Side-chain swaps in a minibinder against a But2 domain protein

The target was the ubiquitin 3 binding protein But2 C-terminal domain-containing protein: MMTRLLITVIYLAASALAQVPPGWTNVFSPSNLYIYDVSNGAISDLSPTALVFKSPTNGGRDKTTLLTFKYPAGTNGKQCQLFFNFDQAADATSRWDGSGRLDIFSSNSVAPGKTSGWPPGNQRNNHLGRWKKSATPWADWEATYGGLSVPQPCKPPGTVQGFEIVGVYDNTYVTYTNALSGVRIAYR

The starting design was a 64-residue minibinder: MTEEEKQLKLIEAQLAEFIEDLAAFKGKTVDDYLEEDLSRIPKGSPRYPIFERLRERWERKKKQ

Modelled complex:
Amino acid sequence: MMTRLLITVIYLAASALAQVPPGWTNVFSPSNLYIYDVSNGAISDLSPTALVFKSPTNGGRDKTTLLTFKYPAGTNGKQCQLFFNFDQAADATSRWDGSGRLDIFSSNSVAPGKTSGWPPGNQRNNHLGRWKKSATPWADWEATYGGLSVPQPCKPPGTVQGFEIVGVYDNTYVTYTNALSGVRIAYR
Amino acid sequence: MTEEEKQLKLIEAQLAEFIEDLAAFKGKTVDDYLEEDLSRIPKGSPRYPIFERLRERWERKKKQ
């Protein structure tokens, strides 16, 4: 009985510690995550976790995760860049298996919330780059193709922007709790 | 039901949906997957009961 309260306090204290990528001063998290079924265009309810599963063993049921970011007031006049944080020590249920890679795309539209069908393929837009698992919680950029894969002026505060994380090489399983790991926009 | 309990049920349902596919992805039987990969979750973690329920679900499915 007392153990759950202690664990909860420890998690809250750990989640209060700011982690930023080297060379940056602040980060912010997605406001929303949704799990997307590539086979039929379905979007889940709002999810606290990401799921990316691209494999010949999943019966054609590839999953991606749709991310919604809202730019906070603190980003005004700053530079921004996307990063991926993966901290299995903070979240023992998290996994990044297979290729050790993860692709990030812009989205044409912000995910609308739960739906039975979002048009296949037409919302995934530009391939921004590829992350590779590293020795630190901050993934390495293995490739950068533009957009927020490189430093650029932040969007105006209040701007809402969508992205999608996608498996690499038909050999990727990624899951994490957004509060503990995940895609971040760093700003300075 | 608390917000934390809802989140844990969502995680459990996602894992249960794909447990056979995840085991195959790792080149394991489901029993081996549950024992080796998922058993790394500390027993004091609020997520540990997910393992116990996934094991129970799998045991029931094997009996059908």

The site combined strands and loops of the target. The binder's first helix ran from the target's Pro48 and Thr49 to its aromatic Phe53 and Tyr173, with the charged target residues Arg61, Lys63 and Asp97 nearby. The second helix reached the target's Arg95, and the third its Thr93.

All structures and outcomes here were predicted by computer, and none was tested experimentally. Each candidate made one swap in the baseline, meaning the best design up to that point.

The L15Y candidate was predicted to bind more tightly than the starting design. Leu15, in the binder's first helix, had only grazed the target's Tyr173, whereas tyrosine formed a hydrogen bond with it. The longer reach and hydroxyl group probably explained the gain, which came even though binder Phe18 lost contact with target Lys63, and binder Asp21 with target Thr57. L15Y entered the baseline.

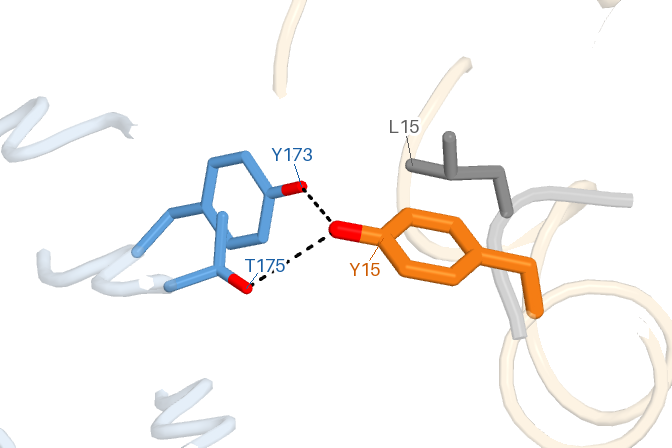
L15Y, with the old side chain in gray, the new one in orange, and the target's Tyr173 and Thr175 in blue. In every panel, a dashed line is a polar contact in that particular model; the text follows the consensus of the predictions, so the two can differ.

With L22R, predicted binding weakened. Leu22 in the first helix had rested against the target's Tyr173, and arginine did too. Among several shifts elsewhere, however, binder Tyr15 traded its hydrogen bond with target Tyr173 for one with the backbone of target Thr93. A long, charged side chain may have disturbed a spot that suited compact leucine, which was kept.

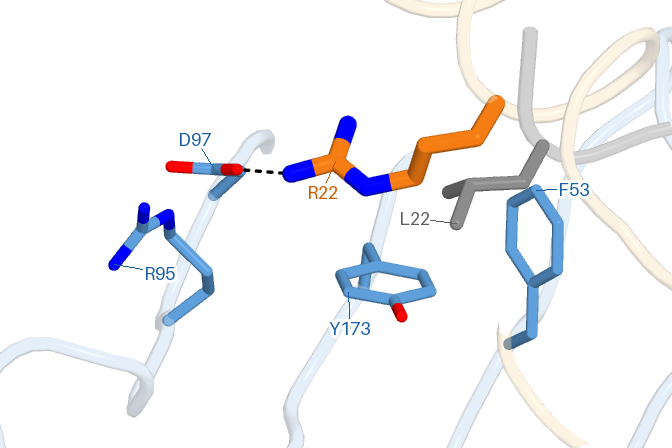
L22R beside the target's Phe53, Arg95, Asp97 and Tyr173.

Next came R40Q, which hurt binding in the prediction. Arg40, in the binder's second helix, had lain against the target's Arg95 despite their shared positive charge. Glutamine removed that repulsion but made only faint contact with target Arg95 and Ala92, while binder Phe51 picked up target Thr93. Relieving a like-charge pairing was evidently no guarantee of a gain, and Arg40 stayed.

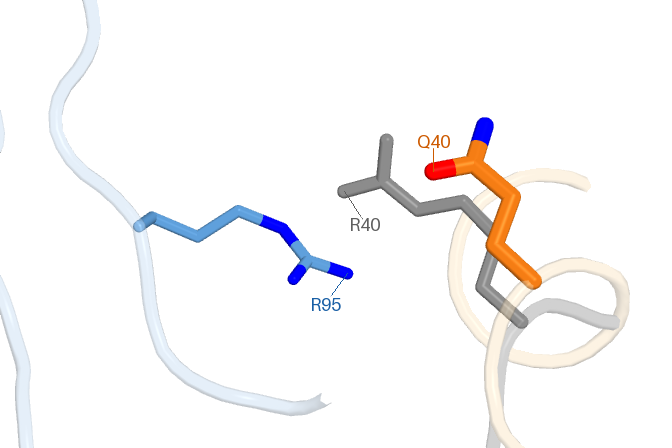
R40Q beside the target's Arg95.

The F18I candidate was predicted to bind far more tightly than the baseline. Phe18 in the first helix had packed against the target's Leu51 and Phe53. Isoleucine kept both and added target Lys63, and binder Leu22 now reached target Phe53 as well. The smaller, branched side chain probably let the helix settle more snugly while still covering the hydrophobic patch. F18I was carried forward with L15Y.

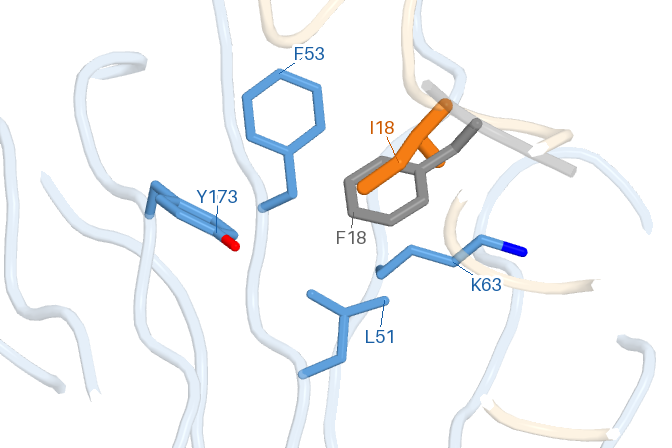
F18I among the target's Leu51, Phe53, Lys63 and Tyr173.

With L22F, computed binding weakened sharply. Phenylalanine kept leucine's contacts with the target's Phe53 and Tyr173 and added its Arg95, which binder Tyr33 and Glu36 also engaged. But binder Tyr15 lost its hydrogen bond to target Tyr173, and binder Phe25 came away from target Asp97 and Thr172. The ring seemed too bulky to fit without displacing its neighbors, so Leu22 remained.

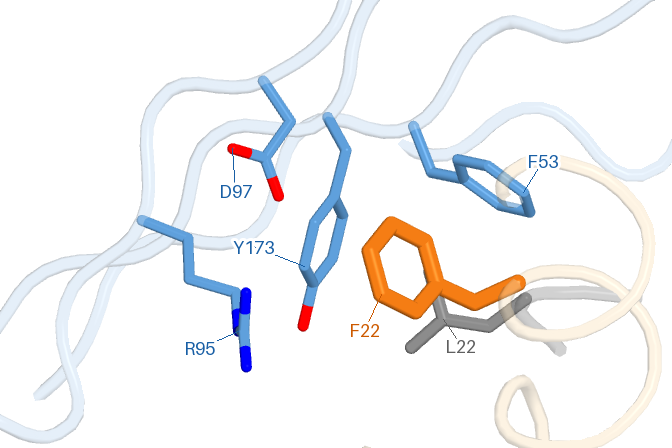
L22F with the target's Phe53, Arg95, Asp97 and Tyr173.

The next swap, I18Q, greatly hurt predicted binding. Binder Ile18 had touched the target's Leu51, Phe53 and Lys63, and glutamine retained only Lys63. A polar amide is a poor partner for a nonpolar patch. Together with F18I, this suggested that the position needed hydrophobic character as well as modest size. Ile18 was retained.

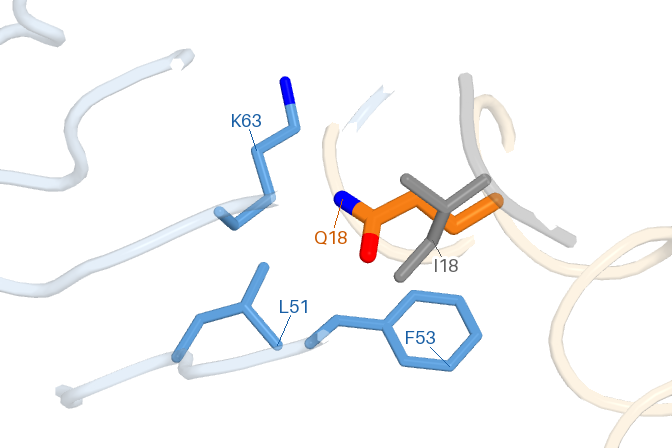
I18Q with the target's Leu51, Phe53 and Lys63.

The D21E candidate was expected to bind less tightly than the baseline. At this first-helix position, both acids lay against the target's Phe53 and Asn58 and formed a salt bridge with its Arg61. Elsewhere, binder Arg47 lost a hydrogen bond to target Thr93. The local contacts did not explain why an extra methylene group should be costly, and the swap was dropped.

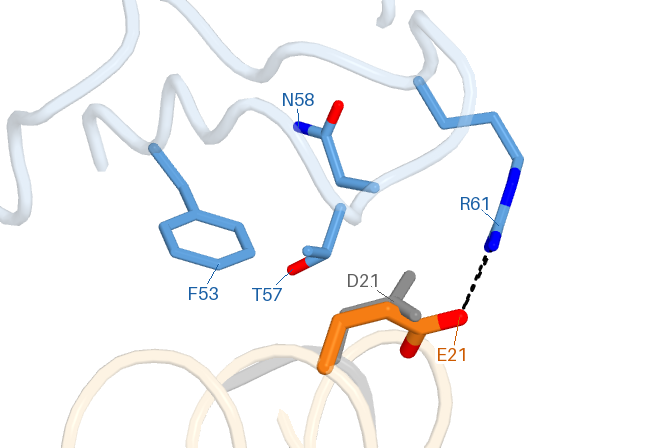
D21E near the target's Phe53, Thr57, Asn58 and Arg61.

With I11N, modelled binding weakened. Ile11 in the first helix had only brushed the target's Pro48 and Thr49, while asparagine made hydrogen bonds to its Ser47 and Thr49. Other contacts shifted too: binder Tyr15 gained target Leu51 but lost its bond to target Tyr173, and binder Phe25 left target Asp97 and Thr172. The new bonds may have drawn the helix away from a better position. The baseline kept Ile11.

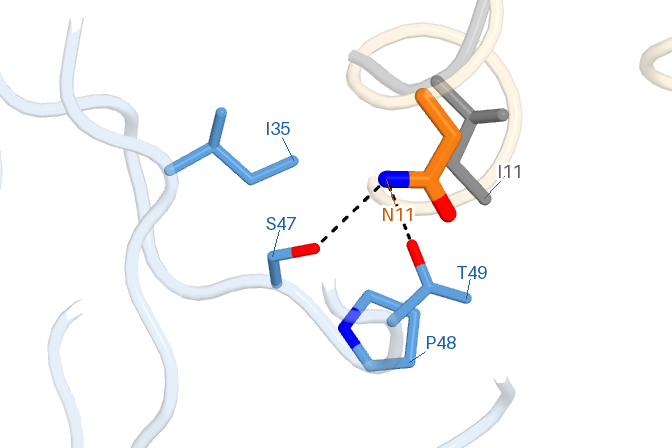
I11N near the target's Ile35, Ser47, Pro48 and Thr49.

Then came D37E, which helped binding in the prediction. Asp37 in the second helix already formed a salt bridge with the target's Arg95, and glutamate preserved it, while binder Lys26 gained contact with target Tyr173. The longer acid plausibly met the arginine with less strain. D37E joined L15Y and F18I in the baseline.

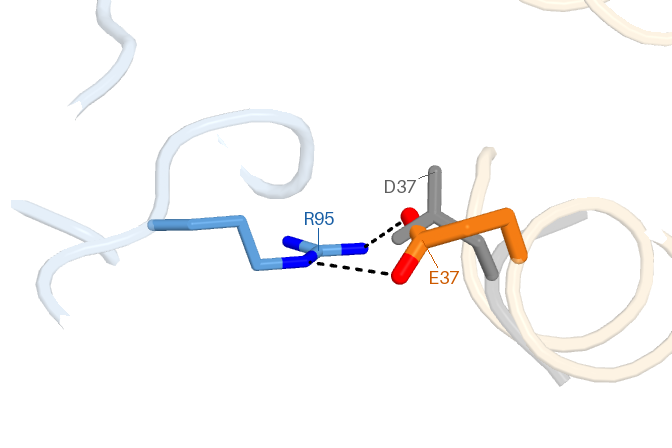
D37E beside the target's Arg95.

The A24E candidate was predicted to bind about as tightly as the baseline. Ala24 in the first helix had no consistent partner on the target, and glutamate reached the target's Thr57. Such a peripheral contact probably offered little to a flexible, charged side chain that is already well served by water. The swap was not adopted.

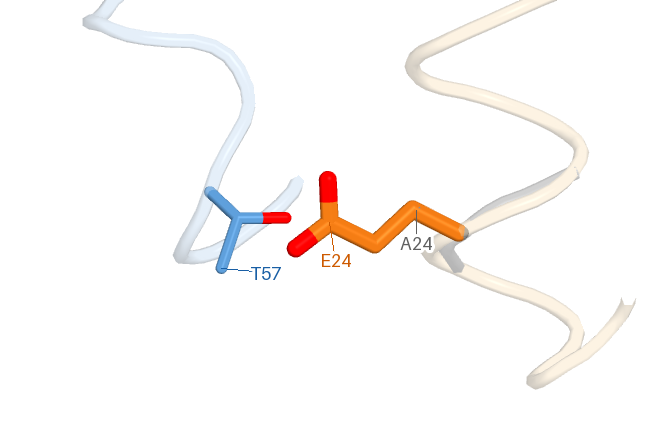
A24E beside the target's Thr57.

With D21K, computed binding held steady. Lysine kept aspartate's contacts with the target's Phe53 and Asn58 and lost the salt bridge to its Arg61, but it lay against target Thr57 and hydrogen-bonded to that residue's backbone. Binder Arg47 also gained a hydrogen bond to target Thr175. These gains may have offset the loss. Since glutamate had fared worse, charge alone could not account for this position's preferences. Asp21 stayed.

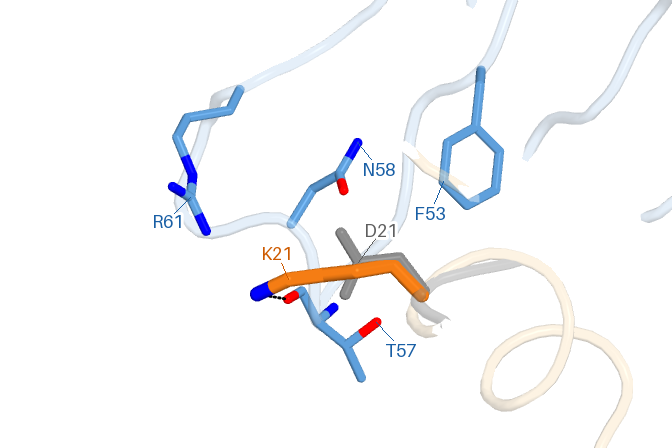
D21K near the target's Phe53, Thr57, Asn58 and Arg61.

The next swap, R40W, left predicted binding essentially unchanged. Tryptophan barely reached the target's Arg95, giving up both arginine's packing and its repulsion. Glutamine had made a similar trade and fared worse, though in an earlier baseline, and the contacts did not explain the difference. Arg40 was kept.

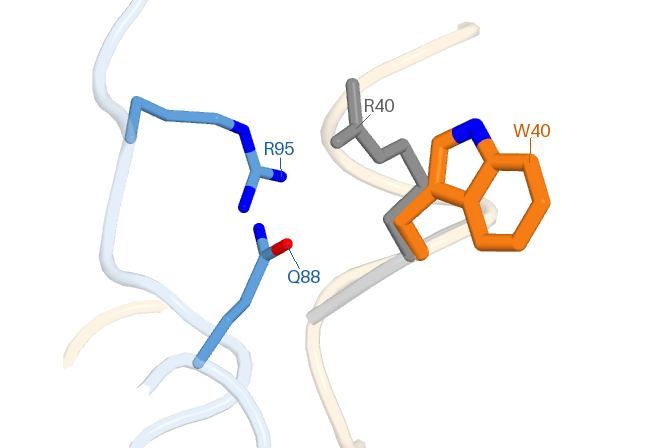
R40W with the target's Gln88 and Arg95.

The L22K candidate was predicted to bind far less tightly than the baseline. Lysine stayed against the target's Tyr173 and formed a salt bridge with its Asp97, but gave up leucine's contact with its Phe53. Binder Tyr15 and Lys26 lost their interactions with target Tyr173, and binder Ile18 shifted from target Lys63 toward that tyrosine. As with arginine and phenylalanine, replacing leucine seemed to upset the fit around the target's aromatic residues, and the swap was discarded.

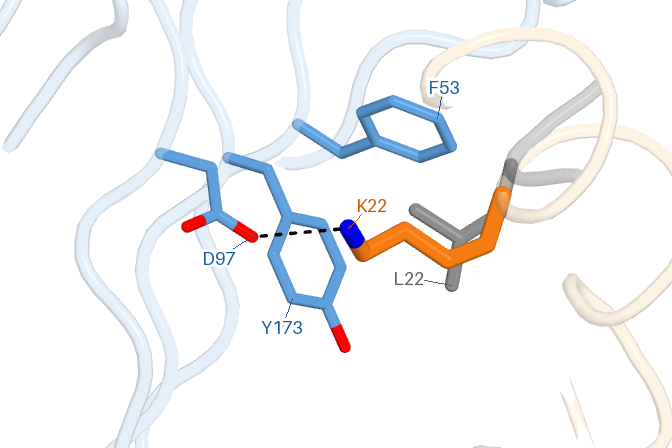
L22K with the target's Phe53, Asp97 and Tyr173.

With R47V, modelled binding held steady. Arg47 in the third helix had rested on the target's Thr93, and valine did the same. That contact apparently required neither a long side chain nor a positive charge. The baseline was unchanged.

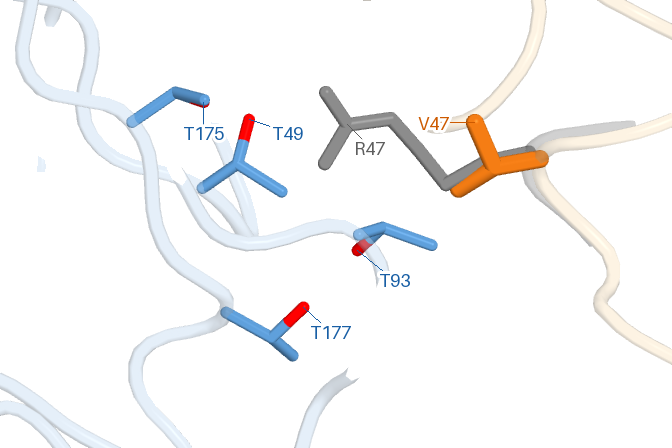
R47V near the target's Thr49, Thr93, Thr175 and Thr177.

Next came Q7L, which hurt predicted binding. Gln7, early in the first helix, had lain against the target's Pro48, and so did leucine. The added hydrophobicity brought no benefit, and the contacts offered no reason for the decline. Gln7 remained.

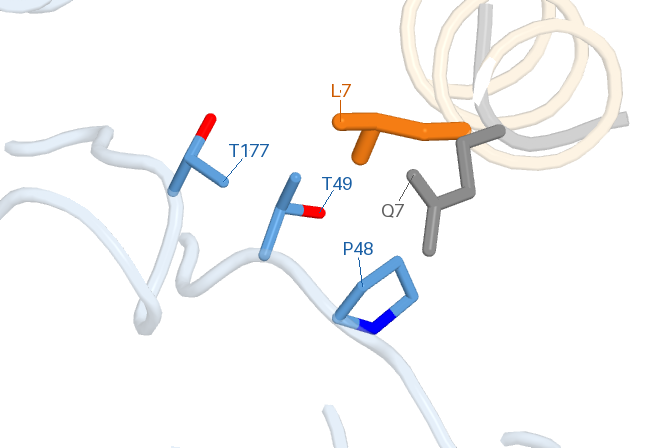
Q7L, with the old binder laid onto the new pose, near the target's Pro48, Thr49 and Thr177.

The best design overall was L15Y/F18I/D37E: MTEEEKQLKLIEAQYAEIIEDLAAFKGKTVDDYLEEELSRIPKGSPRYPIFERLRERWERKKKQ

It was predicted to bind far more tightly than the starting design, and its interface was modelled with confidence.

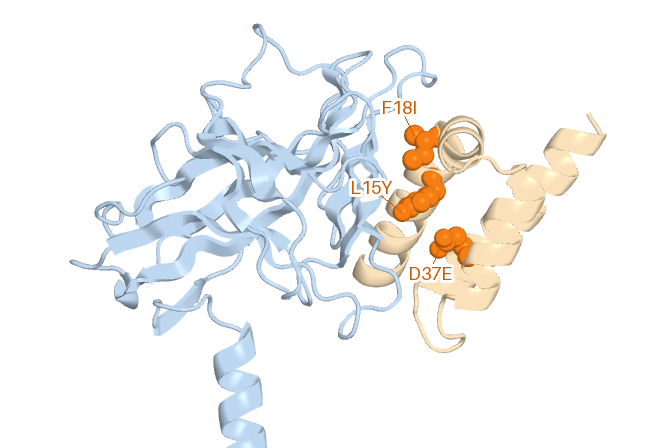
The whole final complex, with the target in pale blue, the binder in pale orange, and the side chains changed by L15Y/F18I/D37E as orange spheres.

The predictions favored a binder whose first helix fitted closely against the target's Leu51, Phe53 and Tyr173. That meant medium-sized aliphatic side chains at binder Ile18 and Leu22, and a tyrosine at position 15 to hydrogen-bond with target Tyr173. Every candidate that lost this bond fared worse, although other contacts always changed with it. Binder Phe25 extended the packing and binder Lys26 paired with target Asp97, but neither was varied. In the second helix, glutamate was preferred to aspartate at position 37, opposite target Arg95.

Binder positions 21, 24, 40 and 47 each tolerated a very different side chain without gain, though glutamate at 21 and glutamine at 40 were disfavored, as were leucine at 7 and asparagine at 11. Above all, the predictions argued against a bulky ring or a polar side chain at 18 or 22, even one that offered a new salt bridge.